Designing an antibody Fv against the LET-99 DEP domain

The target is the DEP domain of Caenorhabditis elegans LET-99: FRSNLSLKTNRRGLATAENSFSGKEAVDFLMIEMPRIIPNNVPERDKMQKFLEFMMDMNVISEAFPKKVKQRRPFSESRIYLFMK

The starting Fv, numbered sequentially along its heavy (H:) and light (L:) chains: VH: EVQLVESGGGLVQPGGSLRLSCAASGFTSSSPIYNWVRQAPGKGLEWVGEIEDLDGSLTTHYAESVKGRFTISRDDSKNSLYLQMNSLKTEDTAVYYCARNRVITADNPSEDDGKFPWGQGTTVTVSS VL: DIVMTQTPLSLSVTPGQPASISCKSSQSLEDDDGDDALNWVLQKPGQSPQRLIYEADDRDSGVPDRFSGSGSGTDFTLKISRVEAEDVGVYYCMQSYNPLTFGQGTKLEIK

Predicted structure:
Amino acid sequence: FRSNLSLKTNRRGLATAENSFSGKEAVDFLMIEMPRIIPNNVPERDKMQKFLEFMMDMNVISEAFPKKVKQRRPFSESRIYLFMK
Amino acid sequence: EVQLVESGGGLVQPGGSLRLSCAASGFTSSSPIYNWVRQAPGKGLEWVGEIEDLDGSLTTHYAESVKGRFTISRDDSKNSLYLQMNSLKTEDTAVYYCARNRVITADNPSEDDGKFPWGQGTTVTVSS
Amino acid sequence: DIVMTQTPLSLSVTPGQPASISCKSSQSLEDDDGDDALNWVLQKPGQSPQRLIYEADDRDSGVPDRFSGSGSGTDFTLKISRVEAEDVGVYYCMQSYNPLTFGQGTKLEIK
Repeated sequence: FRSNLSLKTNRRGLATAENSFSGKEAVDFLMIEMPRIIPNNVPERDKMQKFLEFMMDMNVISEAFPKKVKQRRPFSESRIYLFMK
Repeated sequence: EVQLVESGGGLVQPGGSLRLSCAASGFTSSSPIYNWVRQAPGKGLEWVGEIEDLDGSLTTHYAESVKGRFTISRDDSKNSLYLQMNSLKTEDTAVYYCARNRVITADNPSEDDGKFPWGQGTTVTVSS
Repeated sequence: DIVMTQTPLSLSVTPGQPASISCKSSQSLEDDDGDDALNWVLQKPGQSPQRLIYEADDRDSGVPDRFSGSGSGTDFTLKISRVEAEDVGVYYCMQSYNPLTFGQGTKLEIK
């Protein structure tokens, strides 16, 4: 997943995030790749979103542009993410 | 320790040209996005234009009041931003500031690169 | 272009008293993250502008907590809970949705 997802520079207003990806790109990638890895798996977007939410819970990915005054927000296809080390 | 320094301002007659420079130092990386903003004497702030380099895709955008007369360029090897001003008018008289957008990376995912940094400005006076 | 309208344009405040500045945009500033691309900038006398607030209510590093932002969509407010002499200057709201545009400015004075 990490090595094959295409990373780019994404912009939000007065900030940019290098080597980042959108939630939509991540879901689209998983929709294509999960059937190749797990035969007989019928991919669904909401299940891919829940998997990405789990990856956020495990600190594998995080929001590139978080709000300082809010708790961690749930996964959204419209947001930008970074892979954590 | 981060710094933006504008230069190249001066007195010029209407119809003349000037080239402003903005030198960036102390930043960990070049920003994909820079902006020029100006302030006429006794007036408010006015956006002039931006230059955006997202993964090699270079674009510029300008305020309508300067479009066709001003050109923004950048040289990342020198950490420098430029504003070429042609066909200057008296209403272009202002202090010109450059501003740098924040850059977030995996190594610094939530770090504030400093405030939205502004330079100290360079003064352009267009007068006959 | 997105038009930013500030009120009041001038404000005279007794030290220690609160101040409030309103900013309205001609269209919603909510971005795809669900955040508002609204910033507050202070220009002190004889100085370059400096940003105080971004994303409507996030303070920049080093900005005192007496400054707070609020609002969403098209209506935003900057509040100073207790004005100090060092707070004198012109306050601008600035939208960063695209392109950058500024309010007219609010001059804060001490009376």

Every structure and effect on binding here is a computational prediction, not a measurement.

How does predicted affinity change with H:P32S/H:N101D/H:D113N/L:D35E? On the target, H:Pro32 touches Thr16, H:Asn101 touches Leu14, and L:Asp35 meets Lys67 and Arg73; H:Asp113 has no steady partner.

Predicted affinity holds steady, so the starting design remains the incumbent, the best so far and the base for the next trial. H:Asp101 hydrogen-bonds to target Thr16 and L:Glu35 adds salt bridges to Lys67 and Lys70, but H:Ser32 loses Thr16. Gains and losses may cancel.

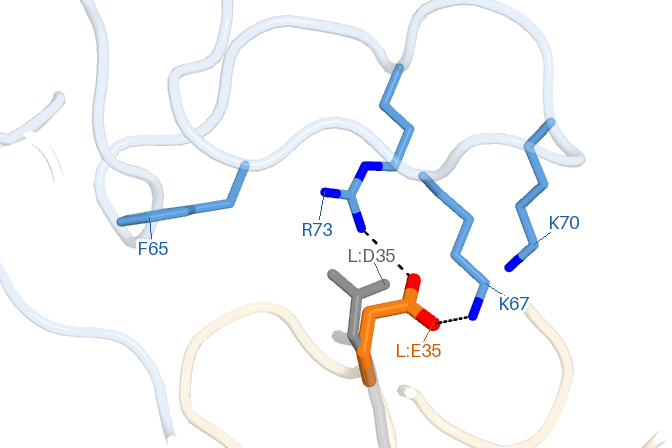
L:D35E beside target Lys67, Lys70 and Arg73, with the old side chain gray, the new one orange and the target blue. Throughout, dashed lines are the polar contacts of just the one model drawn; a bond that most other predictions lack is treated as absent in the text.

What happens to binding with H:E52K/H:N101L/L:D35E/L:D58E? The original residues contact target Arg11, Leu14, Lys67 with Arg73, and Lys67 with Lys68, respectively.

Predicted binding stays put. H:Lys52 trades a salt bridge for a like charge near target Arg11, while H:Leu101 packs against Arg11 and Leu14. Both new glutamates pair with Lys67. The lost bridge may be dispensable or compensated.

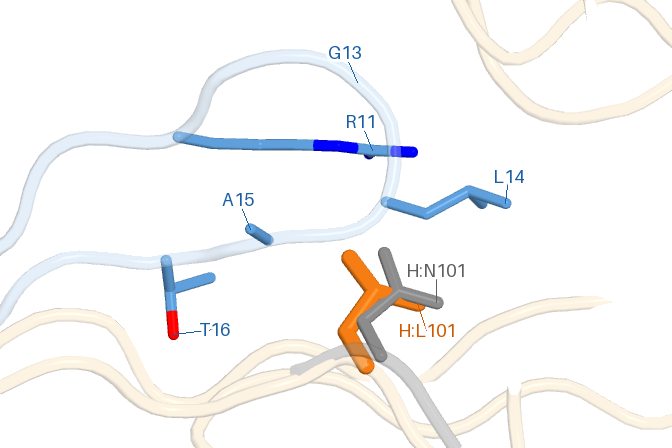
H:N101L beside target Arg11 and Leu14.

In which direction does H:D55N push binding? This aspartate rests against target Lys8 and Thr9, hydrogen-bonding to the threonine's backbone and side chain.

Nowhere, by prediction. Asparagine keeps the packing and backbone bond at Thr9, suggesting that this site needs no negative charge.

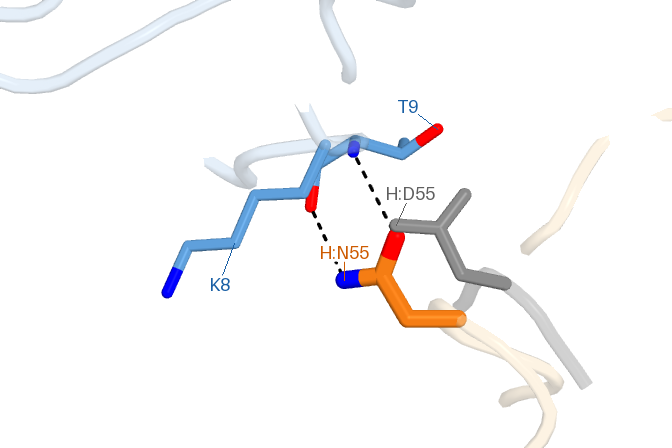
H:D55N beside target Lys8 and Thr9.

How does predicted affinity respond to L:D33Q? The aspartate forms a salt bridge with target Arg12, leans on Arg12 and Arg79, and bonds through its backbone to Arg73 and Arg79.

Predicted affinity is about the same. Glutamine loses the backbone bonds but keeps the packing and hydrogen-bonds to Arg12. L:Asp31 takes over the salt bridge, so neighboring acids may cover for one another.

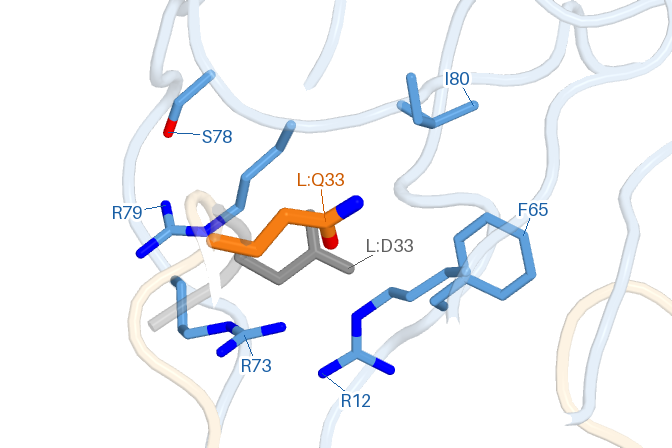
L:D33Q among target Arg12, Arg73 and Arg79.

If H:R102S is introduced, what happens to binding? The arginine touches target Ala15, and its backbone pairs with those of Leu14 and Thr16.

Modelled binding stays level. Serine gives up Ala15, keeps the backbone pairing and adds a hydrogen bond to the Leu14 backbone. The main chain probably does most of the work here.

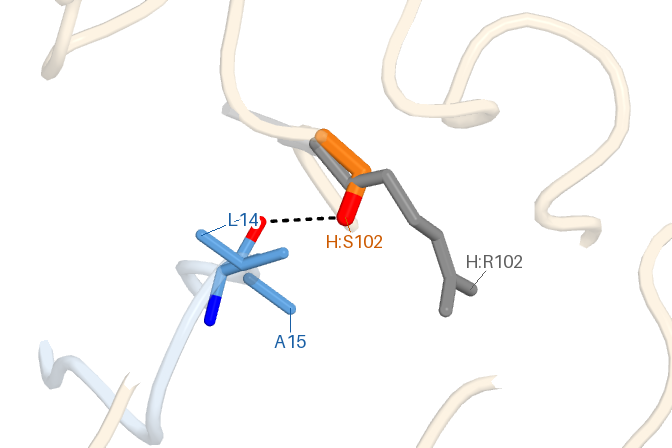
H:R102S beside target Leu14 and Ala15.

Which way does H:N101F/H:D107E/H:S110G/L:L100I move binding? H:Asn101 and L:Leu100 both touch target Leu14, H:Asp107 pairs with Lys85, and H:Ser110 has no lasting contact.

Neither way, as computed. H:Phe101 spreads over target Arg11, Leu14 and Ala15, and H:Glu107 keeps its salt bridge, while L:Ile100 only grazes Leu14 and H:Gly110 brushes Ala64 and Pro66. Looser packing elsewhere may offset the ring's contribution.

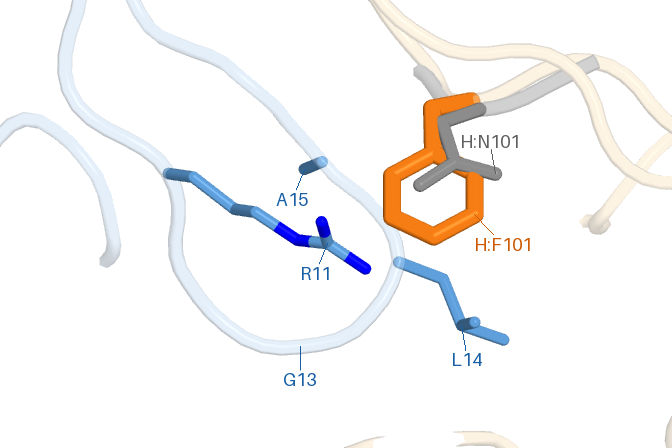
H:N101F beside target Arg11, Leu14 and Ala15.

What does L:D58E do to predicted affinity? The aspartate lies against target Lys67 and Lys68, pairing with the charge of the first and the backbone of the second.

Predicted affinity holds steady. Glutamate reproduces these contacts, probably because the flexible lysines accommodate a longer acid.

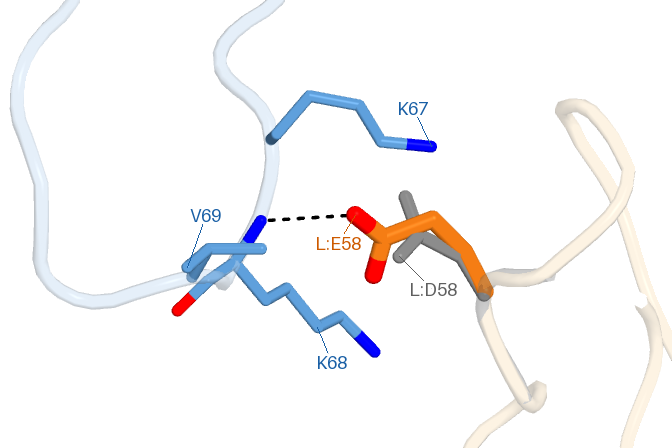
L:D58E beside target Lys67, Lys68 and Val69.

What becomes of binding with H:E52K/H:D53N/H:R102Y/L:Y97L? H:Glu52 pairs with target Arg11 and H:Arg102 runs along Leu14 to Thr16; the other two have no steady partners.

Binding is predicted to stay put. H:Lys52 again brings positive charge near target Arg11, while H:Tyr102 preserves the backbone bonds and Ala15 packing. This fits a position 102 that works mainly through its backbone.

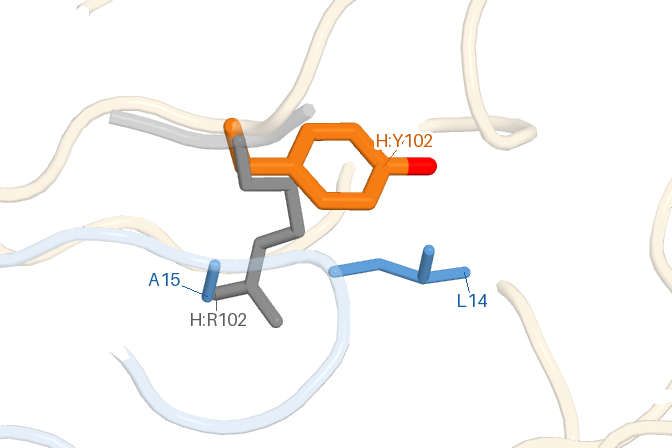
H:R102Y beside target Leu14 and Ala15.

In which direction does H:N101G push binding? This CDR-H3 asparagine rests against target Leu14.

Upward, by prediction, and the variant becomes the incumbent. Glycine hardly reaches Leu14 and no contact is gained, so contacts do not explain the result. Aspartate, leucine and phenylalanine brought no gain in their combinations; perhaps glycine's backbone freedom lets the loop settle more comfortably.

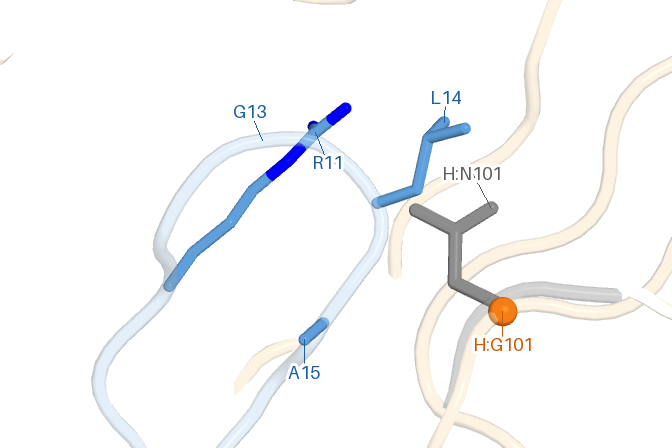
H:N101G beside target Arg11, Gly13 and Leu14.

How does predicted affinity change with H:R102A/H:P109V/L:D35E/L:D58E? H:Arg102 lines target Leu14 to Thr16, H:Pro109 has no steady contact, L:Asp35 meets Lys67 and Arg73, and L:Asp58 spans Lys67 to Val69.

Predicted affinity matches the incumbent's. H:Val109 settles against target Ala64, Pro66, Leu82 and Met84, H:Ala102 keeps the backbone pairing, and both glutamates retain salt bridges. Backbone bonds lost at L:Asp32 and L:Asp33 may offset the new packing.

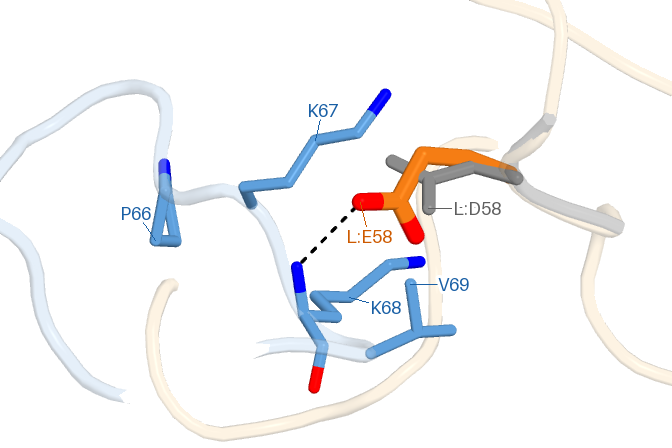
L:D58E beside target Pro66, Lys67, Lys68 and Val69.

What happens to binding with H:G114N, at a glycine that makes no lasting contact with the target?

Computed binding stays level. Asparagine finds no partner either. Elsewhere, H:Glu111 gains a salt bridge to target Lys68 while L:Glu55 loses one to Lys67, plausibly an even exchange.

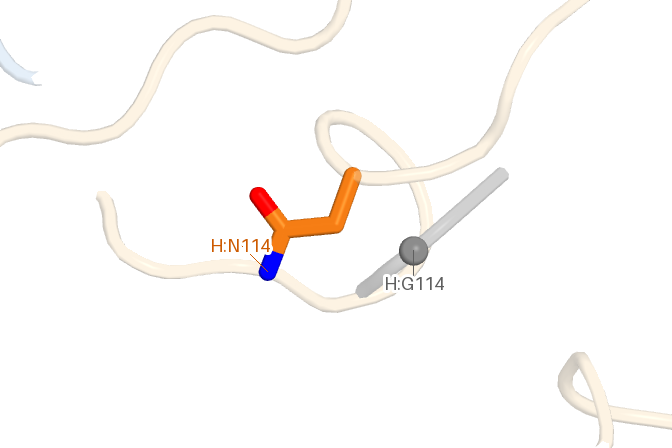
H:G114N, with the old binder laid onto the new pose and no target residue near enough to draw.

Which way does H:S31N/H:P32S/H:R102A/L:D58E move binding? H:Ser31 has no steady partner, H:Pro32 touches target Thr16, H:Arg102 lines Leu14 to Thr16, and L:Asp58 spans Lys67 to Val69.

Predicted binding moves upward, and all four substitutions enter the incumbent. H:Asn31 hydrogen-bonds to target Thr9 and Glu18 and, through its backbone, to Thr16. H:Ser32 only brushes Thr16, H:Ala102 keeps just its backbone pairing with Thr16, and L:Glu58 preserves the aspartate's contacts. The new amide, both donor and acceptor, may suit this polar patch, but its effect is not isolated.

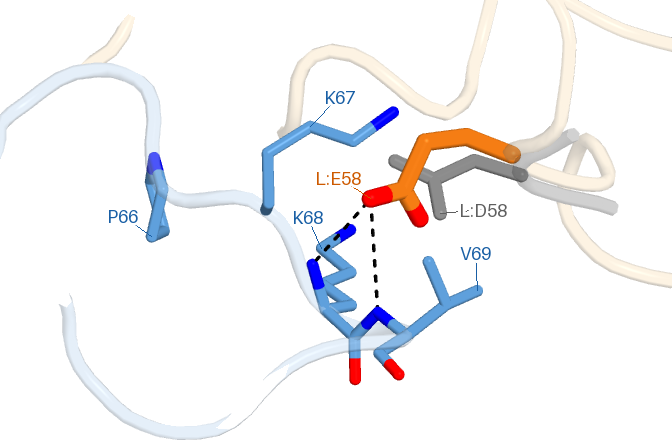
L:D58E with target Pro66 through Val69.

How does predicted affinity respond to H:E50Q/H:I104Y/L:E55W/L:D57M? H:Glu50 forms a salt bridge with target Arg11, as both light-chain acids do with Lys67. H:Ile104 packs against Ala17 and Phe65 and pairs backbones with Thr16 and Glu18.

Predicted affinity falls. H:Gln50 holds target Arg11 by only a hydrogen bond, L:Trp55 lies on Arg12 and Gly13, and L:Met57 loses contact. H:Tyr104 keeps the old contacts and adds Ala15. Removing three salt bridges from a basic surface is a likely cause, though added bulk could contribute.

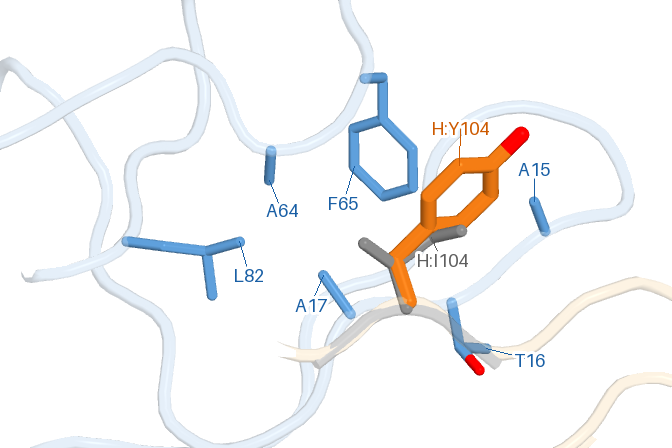
H:I104Y beside target Ala15, Ala17 and Phe65.

If H:P109V is introduced alone, what happens to binding? This CDR-H3 proline has no steady hold on the target.

Predicted binding increases, and the valine joins the incumbent. It packs against target Ala64, Pro66, Leu82 and Met84, and its compact, branched side chain probably helps by burying this hydrophobic patch. Its earlier companions or the different background may have masked the benefit.

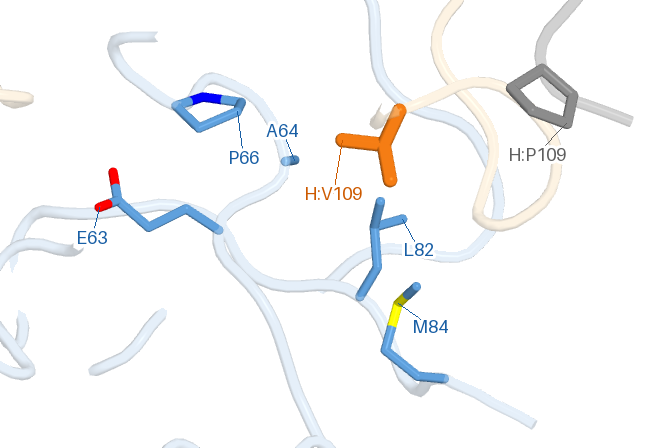
H:P109V beside target Ala64, Pro66, Leu82 and Met84, with the old binder laid onto the new pose.

In which direction does H:S29N/H:A102Y/H:I104A/L:D32L push binding? H:Ser29 hydrogen-bonds to target Glu18, the backbones of H:Ala102 and L:Asp32 bond to Thr16 and Ser78, and H:Ile104 lies along Thr16 to Glu18 and against Phe65.

Downward, as modelled. H:Asn29 loses target Glu18 and L:Leu32 scarcely reaches Ser78. H:Tyr102 gains Ala15 and Phe65, while H:Ala104 keeps its partners with a smaller side chain. Lost hydrogen bonds and thinner hydrophobic packing could both be responsible.

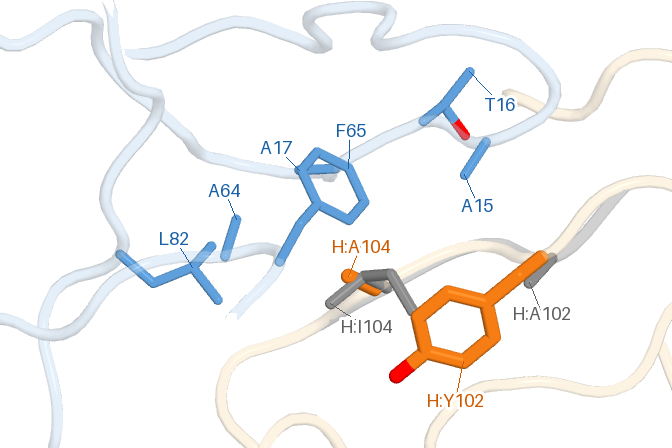
H:I104A/H:A102Y beside target Ala15, Ala17 and Phe65.

What does H:S29R/H:N31Y/H:E52D/L:D35Q do to predicted affinity? H:Ser29 bonds to target Glu18 and H:Asn31 to Thr9, Thr16 and Glu18. H:Glu52 pairs with Arg11, while L:Asp35 pairs with Arg73 and touches Lys67.

Predicted affinity drops. H:Arg29 gains a salt bridge to target Glu18 and H:Asp52 keeps Arg11, but H:Tyr31 merely skims Glu18. L:Gln35 bonds to the Phe65 backbone and touches Arg73 without a charge pair. Losing that pair and the asparagine's network probably outweighs the gains.

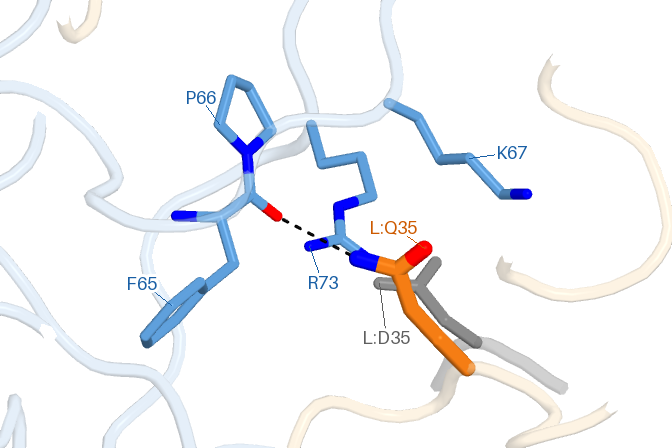
L:D35Q beside target Phe65, Lys67 and Arg73.

What becomes of binding with L:D35E alone? The aspartate rests on target Lys67 and forms a salt bridge with Arg73.

Binding is expected to stay put. Glutamate pairs with both residues, but L:Asp32 and L:Asp33 lose backbone bonds to target Ser78, Arg73 and Arg79. The longer reach may come at the expense of the loop's fit.

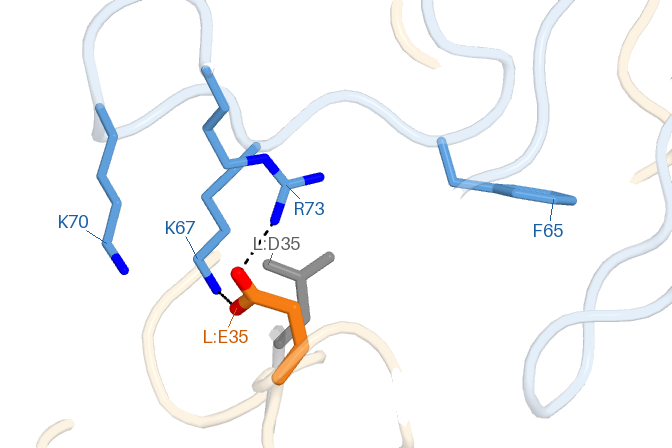
L:D35E beside target Lys67, Lys70 and Arg73.

Which way does H:N31R/H:A102W/H:V109F/L:L100M move binding? H:Asn31 bonds to target Thr9, Thr16 and Glu18, H:Ala102 pairs with the Thr16 backbone, H:Val109 covers the hydrophobic patch, and L:Leu100 touches Leu14.

Sharply downward, by prediction. H:Arg31 loses the hydrogen bonds and only grazes target Thr16 and Glu18. H:Trp102 and L:Met100 keep the old contacts, and H:Phe109 extends onto Ser62 and Glu63. The broken network is a plausible cause, perhaps compounded by two bulky aromatic side chains.

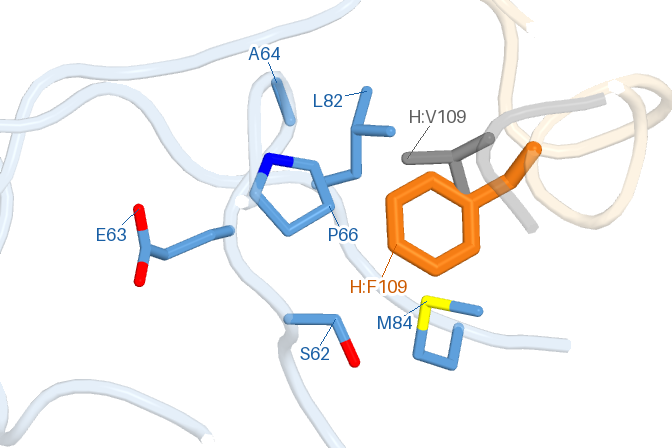
H:V109F beside target Ser62, Glu63, Ala64, Pro66, Leu82 and Met84.

The best design overall carries H:S31N/H:P32S/H:N101G/H:R102A/H:P109V/L:D58E. It is predicted to bind far better than the start, with moderate confidence in the modelled interface.

Its sequence: VH: EVQLVESGGGLVQPGGSLRLSCAASGFTSSNSIYNWVRQAPGKGLEWVGEIEDLDGSLTTHYAESVKGRFTISRDDSKNSLYLQMNSLKTEDTAVYYCARGAVITADNVSEDDGKFPWGQGTTVTVSS VL: DIVMTQTPLSLSVTPGQPASISCKSSQSLEDDDGDDALNWVLQKPGQSPQRLIYEADERDSGVPDRFSGSGSGTDFTLKISRVEAEDVGVYYCMQSYNPLTFGQGTKLEIK

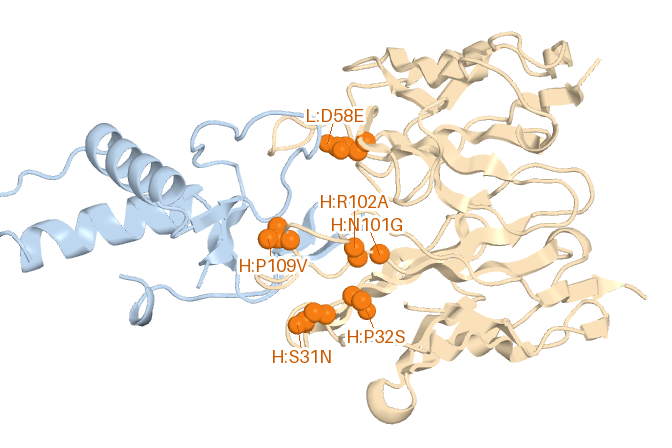
The final complex, target pale blue and binder pale orange, with side chains that differ from the start as orange spheres.

What does this target want from a binder?

The predictions favor a CDR-H3 that pairs backbones with target Thr16 and Glu18 through H:Ala102 and H:Ile104, with the isoleucine against Ala17 and Phe65. The side chain at H:102 appears fairly permissive. The clearest preferences, each shown by a single substitution, are glycine at H:101 and valine at H:109, the latter on target Ala64, Pro66, Leu82 and Met84.

Around that loop, they favor small polar residues, H:Ser29 and H:Asn31, by target Glu18 and Thr9. They also favor acids facing the target's basic residues: H:Glu50 at Arg11, L:Asp35 at Arg73, and L:Glu55, L:Asp57 and L:Glu58 at Lys67. Either acid serves at L:35 and L:58, and charge seems less important at H:52, H:55 and L:33.

The predictions argue against bulky residues at H:31 and against removing several salt bridges together, and they suggest caution about resizing H:Ile104 or enlarging H:Val109. These warnings all rest on combined substitutions, so none can be pinned on one position.